# Binder edits against a putative methyltransferase

The target was a putative methyltransferase, or possibly one domain of it.

Target sequence: MKDKMKDKMTPLQRAKAKANGEAVDRLPCNPNLSNGIARISGCKISDFNKDPRALADAVIATYRRFGADGAKVFTDLFLLSEAMGAKMKMPDDDTVDLLEPAINDISEIDKIPLIDPYKDARLPIHLKAMEYVHEELKDEVPCTALIVGPFTNACFIIGVEKMTKLMIKDPESVHKLCEISLENCIRFTDAAIKTGVGISIAEPMASCTVISPKHFREYCAPYLSKYVDFVKSKLNGVSIHICGQTKAIWTDIADMGINAFSIDDIADMEDCVNTIGDRMVVTGNVDPSAVMYAGTKEEVRKAVIKSVQQGYKAKKGYGIMSGCGLPVETPIENIDVMMDTAREIGWPVTDEKLEYLLSINKYEE

Starting minibinder sequence: MVDTDGIPLRVQGPNVPVGLDEDGDDLIIRVNEENPPDLEEIERVLRMMKMLAFSPDTVERARERLLEEYRRNR

Predicted complex (target, then binder):
């Protein structure tokens, strides 16, 4: 009832119509709230670490509040590394932090277990939350789990600073870490798929902001490709998000058969669409800090319209999204403006309509 | 020997400024002197380093070097 009165189609109906080449009511739009969902359901962020019902209810409440085109189960990048032995700090009001890596030296690698997704650390909590979300929302909206990729997880096992040294001085050890990381990513992801959710991958260490494209191709791409092959053996597609600069690896991502790429706001949307938009869906890339968090309603509106202007001609499809996860305290009204702007733009999208919408103001500020 | 593979220097925005010294033994902080970051870009890099669990000491060393370069170019 909430957002159905604002939209003519459910997100699932919209996705099916698009896949069939049929008319839709608007572009898909996914504000990326991350742990900010705790505010929507009225719980503490730390409740997600111990209560699958709290996590699921926050995801469900957020979908009901905004009518976004996805329902995503995710809390932090450290879920799998914790299960493999890493130590966590779990604040009440902020994201889980890595306190200690799982091992301090590569000689300890044989201590790293094959995880049991139904018993280890917070993995069972997330699996149960995925079940609850899927059961509630499966007929309305695509439900996904966002899962850390093999390379980023491998970095957390030994610590990112030691991994930096190993990537240069000891490639064999990096590959060993990535192999056990991949195996455990697959173990957890297989269990997640059985709950009925789709899969999205987070690989922030793969960013060109963090590692060179050479190191990406040597250490990340082989394991990411195998992981993608596993996911696609079970599901029709998979998406990825990589923060920061990514231009140098856009074609590598497309070559792996990944179906959708969520890019950061510092990446050039039009350039990305021109480079890979005929091979995969591109989503993004409204600035999460300067615009979504700190901007006025009209600034948010204009930024969404400009992002659509840059992205909508992508032949495989374009979706509106923030460039990265939103700050926890992003104003709720600015999230509403993102959704309402997607509705205002509507369908079909044309340059003429977008230019008109940019020429007027809807909000006083 | 200076290893630049771990510190990609780009025209667009700053990168995480961590690499290895010439001997490959120690982490060093390197900044792009040709296109130094503004304050917002510095904040983005530091936030990313924290998200990726770089140690607080490394984050602070990066902060100091990026701010030093910013002030030198004001």
């Amino acid at each position: 009832m909430k957002d159905k009165m604002k939209d003519k189609m459910t997100p699932l109906q919209r996705a099916k119509a698009k896949a069939n080449g049929e008319a839709v009511d608007r572009l898909p739009c996914n504000p990326n709230l991350s742990n900010g969902i705790a505010r929507i359901s009225g719980c503490k962020i730390s409740d997600f670490n111990k209560d699958p019902r709290a996590l699921a209810d926050a995801v469900i409440a957020t979908y009901r509040r905004f009518g976004a085109d996805g329902a995503k189960v995710f809390t932090d990048l450290f879920l799998l590394s914790e299960a493999m032995g890493a130590k966590m700090k779990m604040p009440d009001d902020d994201t889980v932090d890595l306190l200690e890596p799982a091992i301090n030296d590569i000689s300890e690698i044989d201590k790293i277990p094959l995880i049991d997704p139904y018993k280890d650390a917070r993995l069972p909590i997330h699996l149960k939350a995925m079940e609850y979300v899927h059961e509630e929302l499966k007929d309305e909206v695509p439900c996904t789990a966002l899962i850390v990729g093999p390379f980023t997880n491998a970095c957390f096992i030994i610590g990112v600073e030691k991994m930096t040294k190993l990537m240069i001085k000891d490639p064999e050890s990096v590959h060993k870490l990535c192999e056990i990381s991949l195996e455990n990513c697959i173990r957890f992801t297989d269990a997640a798929i059985k709950t009925g959710v789709g899969i999205s991958i987070a690989e922030p260490m793969a960013s060109c902001t963090v590692i060179s494209p050479k190191h990406f191709r040597e250490y990340c791409a082989p394991y990411l490709s195998k992981y993608v092959d596993f996911v696609k053996s079970k599901l029709n597609g998979v998406s990825i998000h990589i923060c920061g600069q990514t231009k140098a690896i856009w074609t590598d991502i497309a070559d792996m058969g990944i179906n959708a790429f969520s890019i950061d706001d510092i990446a050039d949307m039009e350039d990305c669409v021109n480079t890979i938009g005929d091979r995969m869906v591109v989503t993004g890339n409204v600035d999460p800090s300067a615009v979504m968090y700190a901007g006025t309603k009209e600034e948010v509106r204009k930024a969404v319209i400009k992002s659509v202007q840059q992205g909508y001609k992508a032949k495989k499809g374009y979706g509106i999204m923030s460039g990265c996860g939103l700050p926890v305290e992003t104003p709720i009204e600015n999230i509403d403006v993102m959704m309402d702007t997607a509705r205002e733009i509507g369908w079909p999208v044309t340059d003429e309509k977008l230019e008109y919408l940019l020429s007027i103001n809807k909000y006083e500020e | 020997m200076v290893d630049t593979d771990g510190i990609p220097l780009r025209v667009q925005g700053p990168n995480v400024p961590v690499g290895l010294d010439e001997d490959g033994d120690d982490l060093i902080i390197r900044v792009n002197e040709e296109n130094p970051p503004d304050l917002e870009e510095i904040e983005r890099v530091l936030r990313m380093m924290k998200m990726l669990a770089f140690s607080p000491d490394t984050v602070e060393r990066a902060r100091e070097r990026l701010l030093e370069e910013y002030r030198r170019n004001r």

All structures and binding effects described here were inferred by computation, and none was observed experimentally.

## Trial 1: Q12E and L20F

Q12E and L20F were computed together against the starting design, the initial baseline, and the outcome was negative for predicted binding. Gln12, on the binder's first strand, had hydrogen-bonded through its backbone to target Gln245, whereas Glu12 only grazed target Lys247. On the second strand, Leu20 had rested against target Lys165 and Ile168, and the larger Phe20 lay against Glu161, Thr164 and Lys165.

The binder shifted, and its Asn15 and Val16 lost their hold on the target's Thr209–Val210 loop segment. That loss may have outweighed the ring's new contacts. Neither edit was kept.

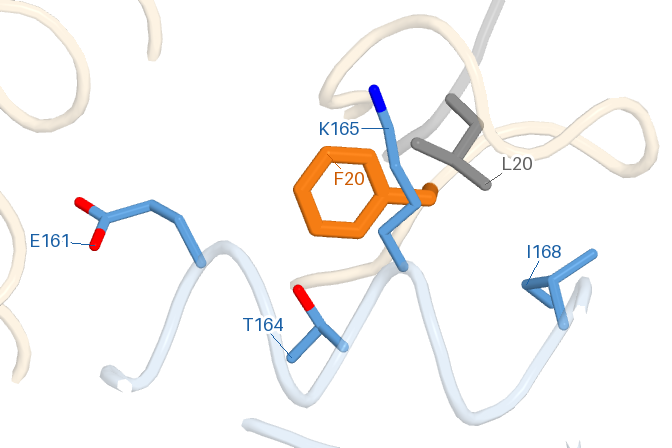
L20F is shown with the old side chain in gray, the new one in orange, and target Glu161, Thr164, Lys165 and Ile168 in blue. The close-ups each come from a single predicted structure, whose polar contacts are dashed; the text counts only contacts that most of the models share.

## Trial 2: R10Y, V31F and M48R

The variant carrying R10Y, V31F and M48R showed a gain in predicted affinity. Arg10, on the first strand, had made no lasting contact. Tyr10 lay along target Thr209, Val210 and Ile211, hydrogen-bonded to the backbone of Cys208, Ile211 and Ser212, and paired its own backbone with that of Val210. Tyrosine plausibly suited this loop by offering both a flat ring and a polar hydroxyl.

On the binder's first helix, Met48 had leaned on target Thr209, Val210 and Cys243. Arg48 stayed against Cys243 and added hydrogen bonds to its backbone and to Thr209. Position 31, on the third strand, engaged the target in neither form.

The binder also moved, giving up contacts from Asn15 and Val16 while bringing Pro8 against target Thr164 and Ile168, and Leu9 against Val160. No edit could be credited alone, and all three entered the baseline.

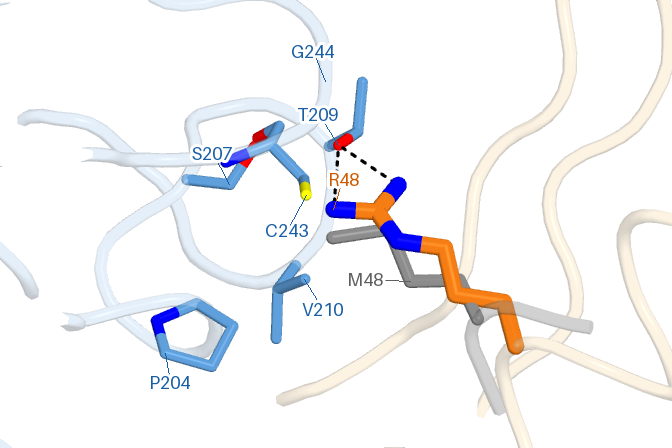
M48R is shown with target Pro204, Ser207, Thr209, Val210, Cys243 and Gly244.

## Trial 3: D5E and E43L

All told, the D5E/E43L variant was predicted to bind much more weakly than the baseline. Neither loop position 5 nor position 43 on the first helix held a contact before or after editing. Elsewhere, binder Arg44 gained a salt bridge with target Asp287, but Tyr10 lost its hydrogen bond to target Ser212, and Arg48 lost those to Thr209 and Cys243. The effect appeared indirect, and the contacts did not reveal its cause. Both edits were dropped.

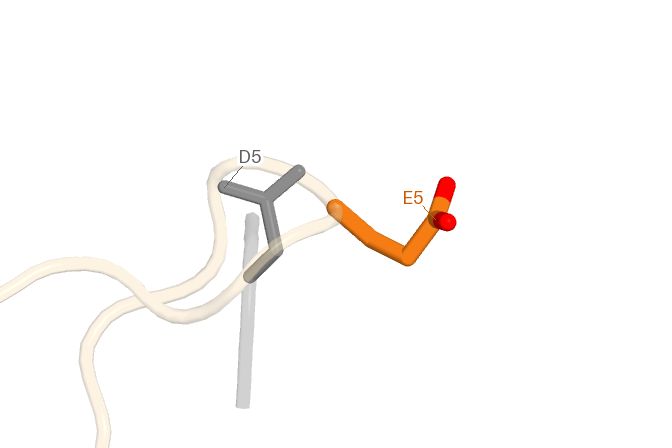
D5E is shown with the old binder overlaid on the new pose and no target residue near enough to draw.

## Trial 4: D21K and D23F

What D21K and D23F produced was far weaker predicted binding. In the loop after the binder's second strand, Asp21 had brushed target Thr164, and Asp23 had formed a salt bridge with target Lys169. Neither replacement maintained a contact. Removing two negative charges and adding a positive one probably fitted poorly beside this lysine-bearing target helix.

The binder shifted, and its Leu9 left target Val160, Thr164 and Val210. Its Arg44 and Arg47 gained polar links to target Asp287 and Ser289, respectively, although its Glu40 also came near the like-charged Asp287. The baseline was retained.

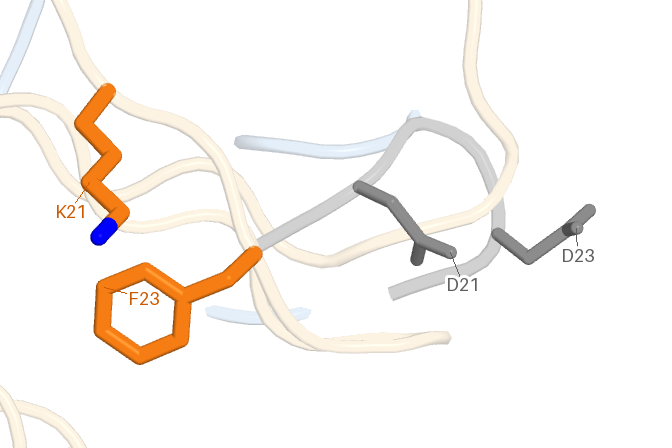
D23F and D21K are shown with the old binder superposed on the new pose and no target residue within drawing range.

## Trial 5: L20V and S55E

Against the target, the L20V/S55E variant was predicted to perform worse than the baseline. Binder Val20 met target Glu161 and Thr164, as Leu20 had. Ser55, in the loop between the binder's helices, had hydrogen-bonded to Glu161 through both its backbone and its hydroxyl. Glu55 kept the backbone bond but put one carboxylate beside another, making repulsion a likely contributor.

Binder Leu9 also traded target Val210 for Met163 and Met167, and Arg48 lost its bond to the target Cys243 backbone. Neither edit was carried forward.

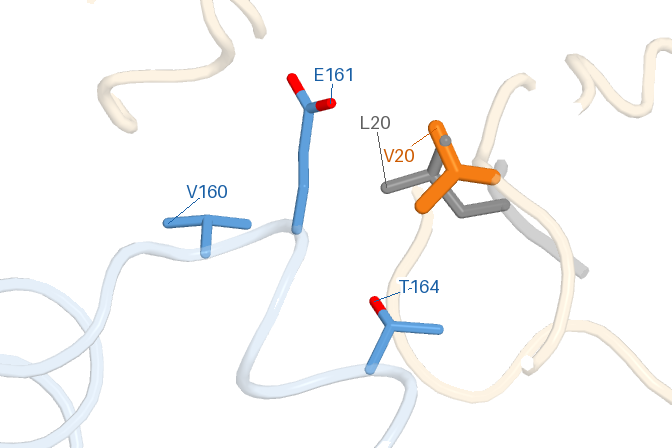
L20V is shown with target Val160, Glu161 and Thr164.

## Trial 6: Y10R and R48L

Y10R and R48L were computed against the baseline, with a strongly negative outcome for predicted binding. Restoring arginine at binder position 10 removed the tyrosine's packing and hydrogen bonds along target Cys208–Ser212. Binder Leu48 touched target Thr209 and Val210, but its hydrocarbon side chain could not replace the arginine's hydrogen bonds to Thr209 and Cys243.

The binder adopted a different pose. Because Phe31 was still present, the result suggested that the gain in trial 2 depended on Tyr10, Arg48 or both. The edits were discarded.

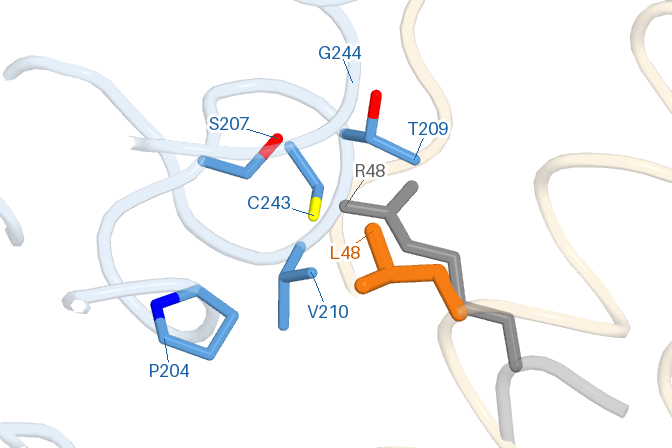
R48L is shown with target Pro204, Ser207, Thr209, Val210, Cys243 and Gly244.

## Trial 7: D21N and F54V

The variant with D21N and F54V showed a large loss in predicted affinity. Binder Asn21 lacked the aspartate's charge and its slight contact with target Thr164. Between the binder's helices, Phe54 had rested on target Val160, whereas Val54 only skimmed Val160 and Glu161, perhaps being too short to cover that surface.

Binder Arg48 gained a salt bridge with target Asp264 but lost its bond to Cys243, and Tyr10 lost its bonds to target Ile211 and Ser212. The baseline stood.

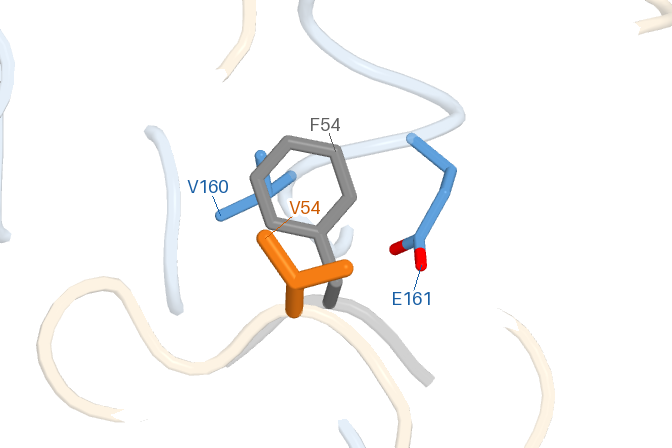
F54V is shown with target Val160 and Glu161.

## Trial 8: L20Y and L52Y

Overall, the L20Y/L52Y variant was predicted to bind far more weakly. Binder Leu20 had lain against target Glu161 and Thr164, while Leu52, on the first helix, had occupied a nonpolar patch formed by target Pro204, Met205 and Val210. The variant could not be placed reliably on the target, so its contacts were uncertain. A bulky tyrosine may have fitted poorly at either site. Both edits were set aside.

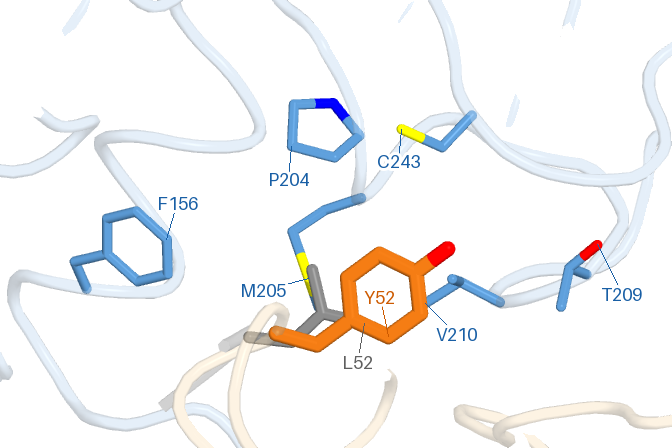
L52Y is shown with target Phe156, Pro204, Met205, Thr209, Val210 and Cys243.

## Trial 9: D5E and P17T

D5E together with P17T produced tighter predicted binding. Neither loop position 5 nor position 17 on the second strand engaged the target in either design, and binder Leu9 and Leu20 both lost contact with target Thr164. The contacts therefore did not explain the gain.

Threonine generally suits a strand better than proline and restores a backbone NH, so it may have helped the binder's fold. D5E had also appeared in trial 3, with the opposite outcome, which pointed to the partner edits without isolating either. D5E and P17T joined the baseline.

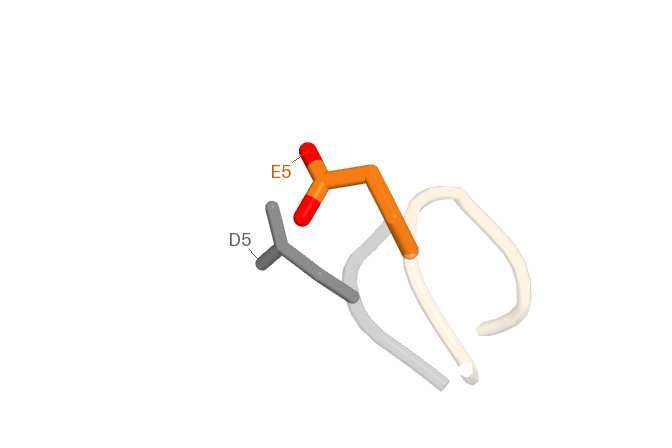
D5E is shown with no target residue close enough to include.

## Trial 10: G24I and L52D

The G24I/L52D variant was predicted to perform far worse than the new baseline. Binder loop residue 24 touched the target only lightly in either form, though isoleucine restricts a turn more than glycine does. Binder Asp52 kept the leucine's contact with target Met205 but lost Pro204 and Val210. Placing a carboxylate on this nonpolar patch was probably costly.

Binder Arg48 exchanged its hydrogen bonds to target Ser207 and Thr209 for one to the Pro204 backbone, while Pro8 and Leu9 picked up target Met167 and Met205, respectively. Neither edit was kept.

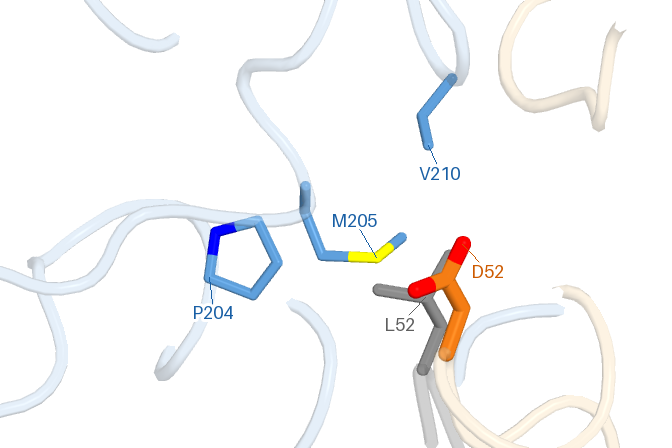
L52D is shown with target Pro204, Met205 and Val210.

## Trial 11: L20R, E22F and M51V

L20R, E22F and M51V were computed together, and the outcome was strongly negative for predicted binding. Binder Leu20 had sat against target Glu161, but Arg20 only brushed Glu161 and Thr164, forming no salt bridge. In the following loop, Phe22 met target Ile168 as Glu22 had. On the first helix, Val51, like Met51, made only glancing contact with target Leu77 and Phe78.

Binder Arg44 gained salt bridges with target Asp265 and Asp287, so these modest contact changes did not account for the size of the loss. The baseline was unchanged.

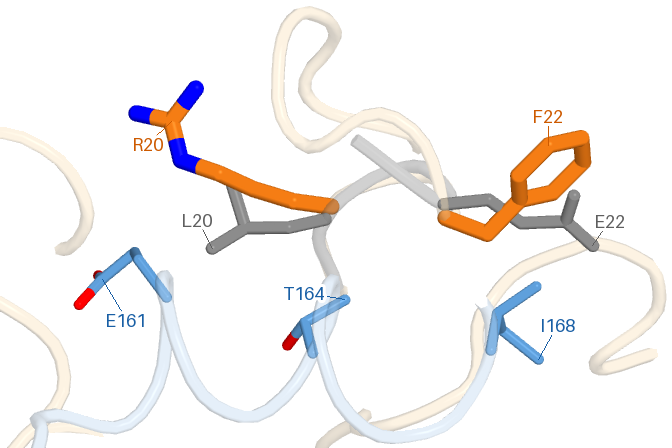
E22F and L20R are shown with target Glu161, Thr164 and Ile168.

## Trial 12: V11F, D21I and L52I

The variant combining V11F, D21I and L52I showed a large drop in predicted affinity. On the binder's first strand, Val11 had grazed target Thr209, and Phe11 settled against Val210. Binder Ile21, like Asp21, skimmed target Thr164. Binder Ile52 retained target Met205 and Val210 but lost Pro204, suggesting that side-chain shape mattered here as well as hydrophobicity.

Although binder Pro8 reached target Met167, Asp23 lost its salt bridge with target Lys169, and Arg48 lost its bonds to target Ser207 and Thr209. All three edits were dropped.

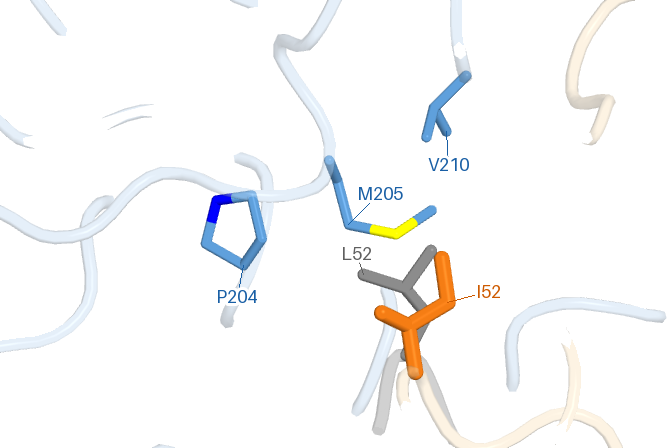
L52I is shown with target Pro204, Met205 and Val210.

## Trial 13: D23P and G24R

On balance, the D23P/G24R variant was predicted to bind much more weakly. Binder Pro23 lost the aspartate's salt bridge with target Lys169, and Arg24 lost the glycine's light contacts with target Glu161, Thr164 and Lys165. Adding proline and removing glycine may have reshaped the loop.

Binder Glu22 and Asp25 formed salt bridges with target Lys169 and Lys165, respectively. However, binder Tyr10 left target Cys208 and Thr209 and met Thr164, which Pro8 no longer touched. The baseline was retained.

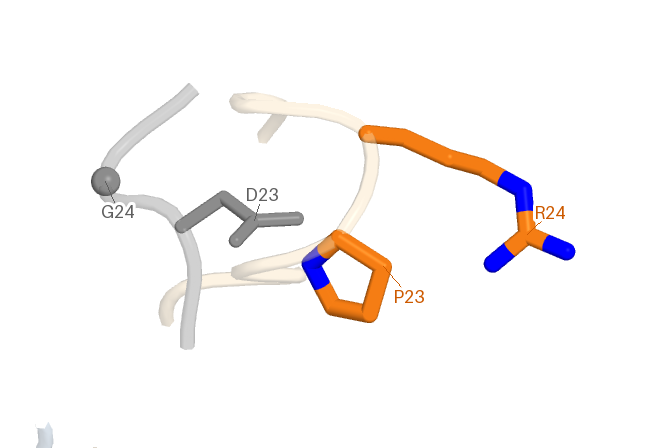
D23P and G24R are shown with the old binder overlaid on the new pose and no target residue near enough to draw.

## Trial 14: Y10M and V11S

Y10M with V11S produced far weaker predicted binding. Lacking the ring and hydroxyl, binder Met10 only grazed target Glu161, Thr209 and Val210, and the hydrogen bonds along Cys208–Ser212 disappeared. Binder Ser11 brushed target Thr209 as Val11 had, although serine favors a strand less.

Binder Phe54 gained contact with target Glu161, but Pro8, Leu20 and Glu22 lost contacts with the same target helix. Removal of the tyrosine was the likelier cause, though it was not isolated. Neither edit was kept.

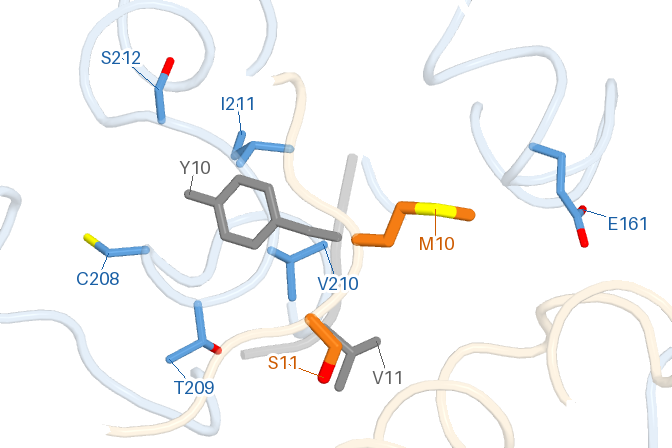
Y10M and V11S are shown with target Glu161, Cys208, Thr209, Val210, Ile211 and Ser212.

## Final design

The best design came from trial 9 and carried D5E, R10Y, P17T, V31F and M48R. It was predicted to bind far better than the starting design, and its interface was modelled with confidence.

Final sequence: MVDTEGIPLYVQGPNVTVGLDEDGDDLIIRFNEENPPDLEEIERVLRRMKMLAFSPDTVERARERLLEEYRRNR

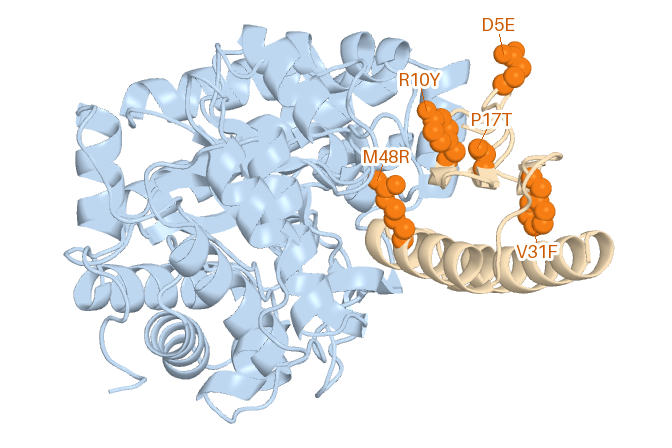
The final complex is shown with the target in pale blue, the binder in pale orange, and side chains that differ from the start as orange spheres.

## What the predictions favored

At the target's Ser207–Ser212 loop, the predictions favored side chains that both packed and hydrogen-bonded. Binder Tyr10 ran along the loop, Gln12 paired its backbone with target Thr209, and Arg48 bonded to target Ser207, Thr209 and the Cys243 backbone. Next to this, binder Leu52 covered target Pro204, Met205 and Val210, and Ala53 met target Phe78, Leu98 and Phe156.

Along target Val160–Lys169, the favored design placed nonpolar Pro8, Leu9, Leu20 and Phe54 against the helix, with Glu22 resting on target Ile168. It offered neutral hydroxyls from Ser55 and Thr58 to target Glu161, and the acidic Asp23 to target Lys169.

Since edits were always combined, the cautions are inferences. The predictions disfavored variants that replaced binder Tyr10, Leu20 or Leu52, shortened Phe54, put an acid at position 55, or altered the Asp21–Gly24 loop. New salt bridges to target Asp264, Asp265 or Asp287 never rescued such variants, whereas the best design kept the hydrogen bonds of Tyr10 and Arg48 alongside the packing of Leu52.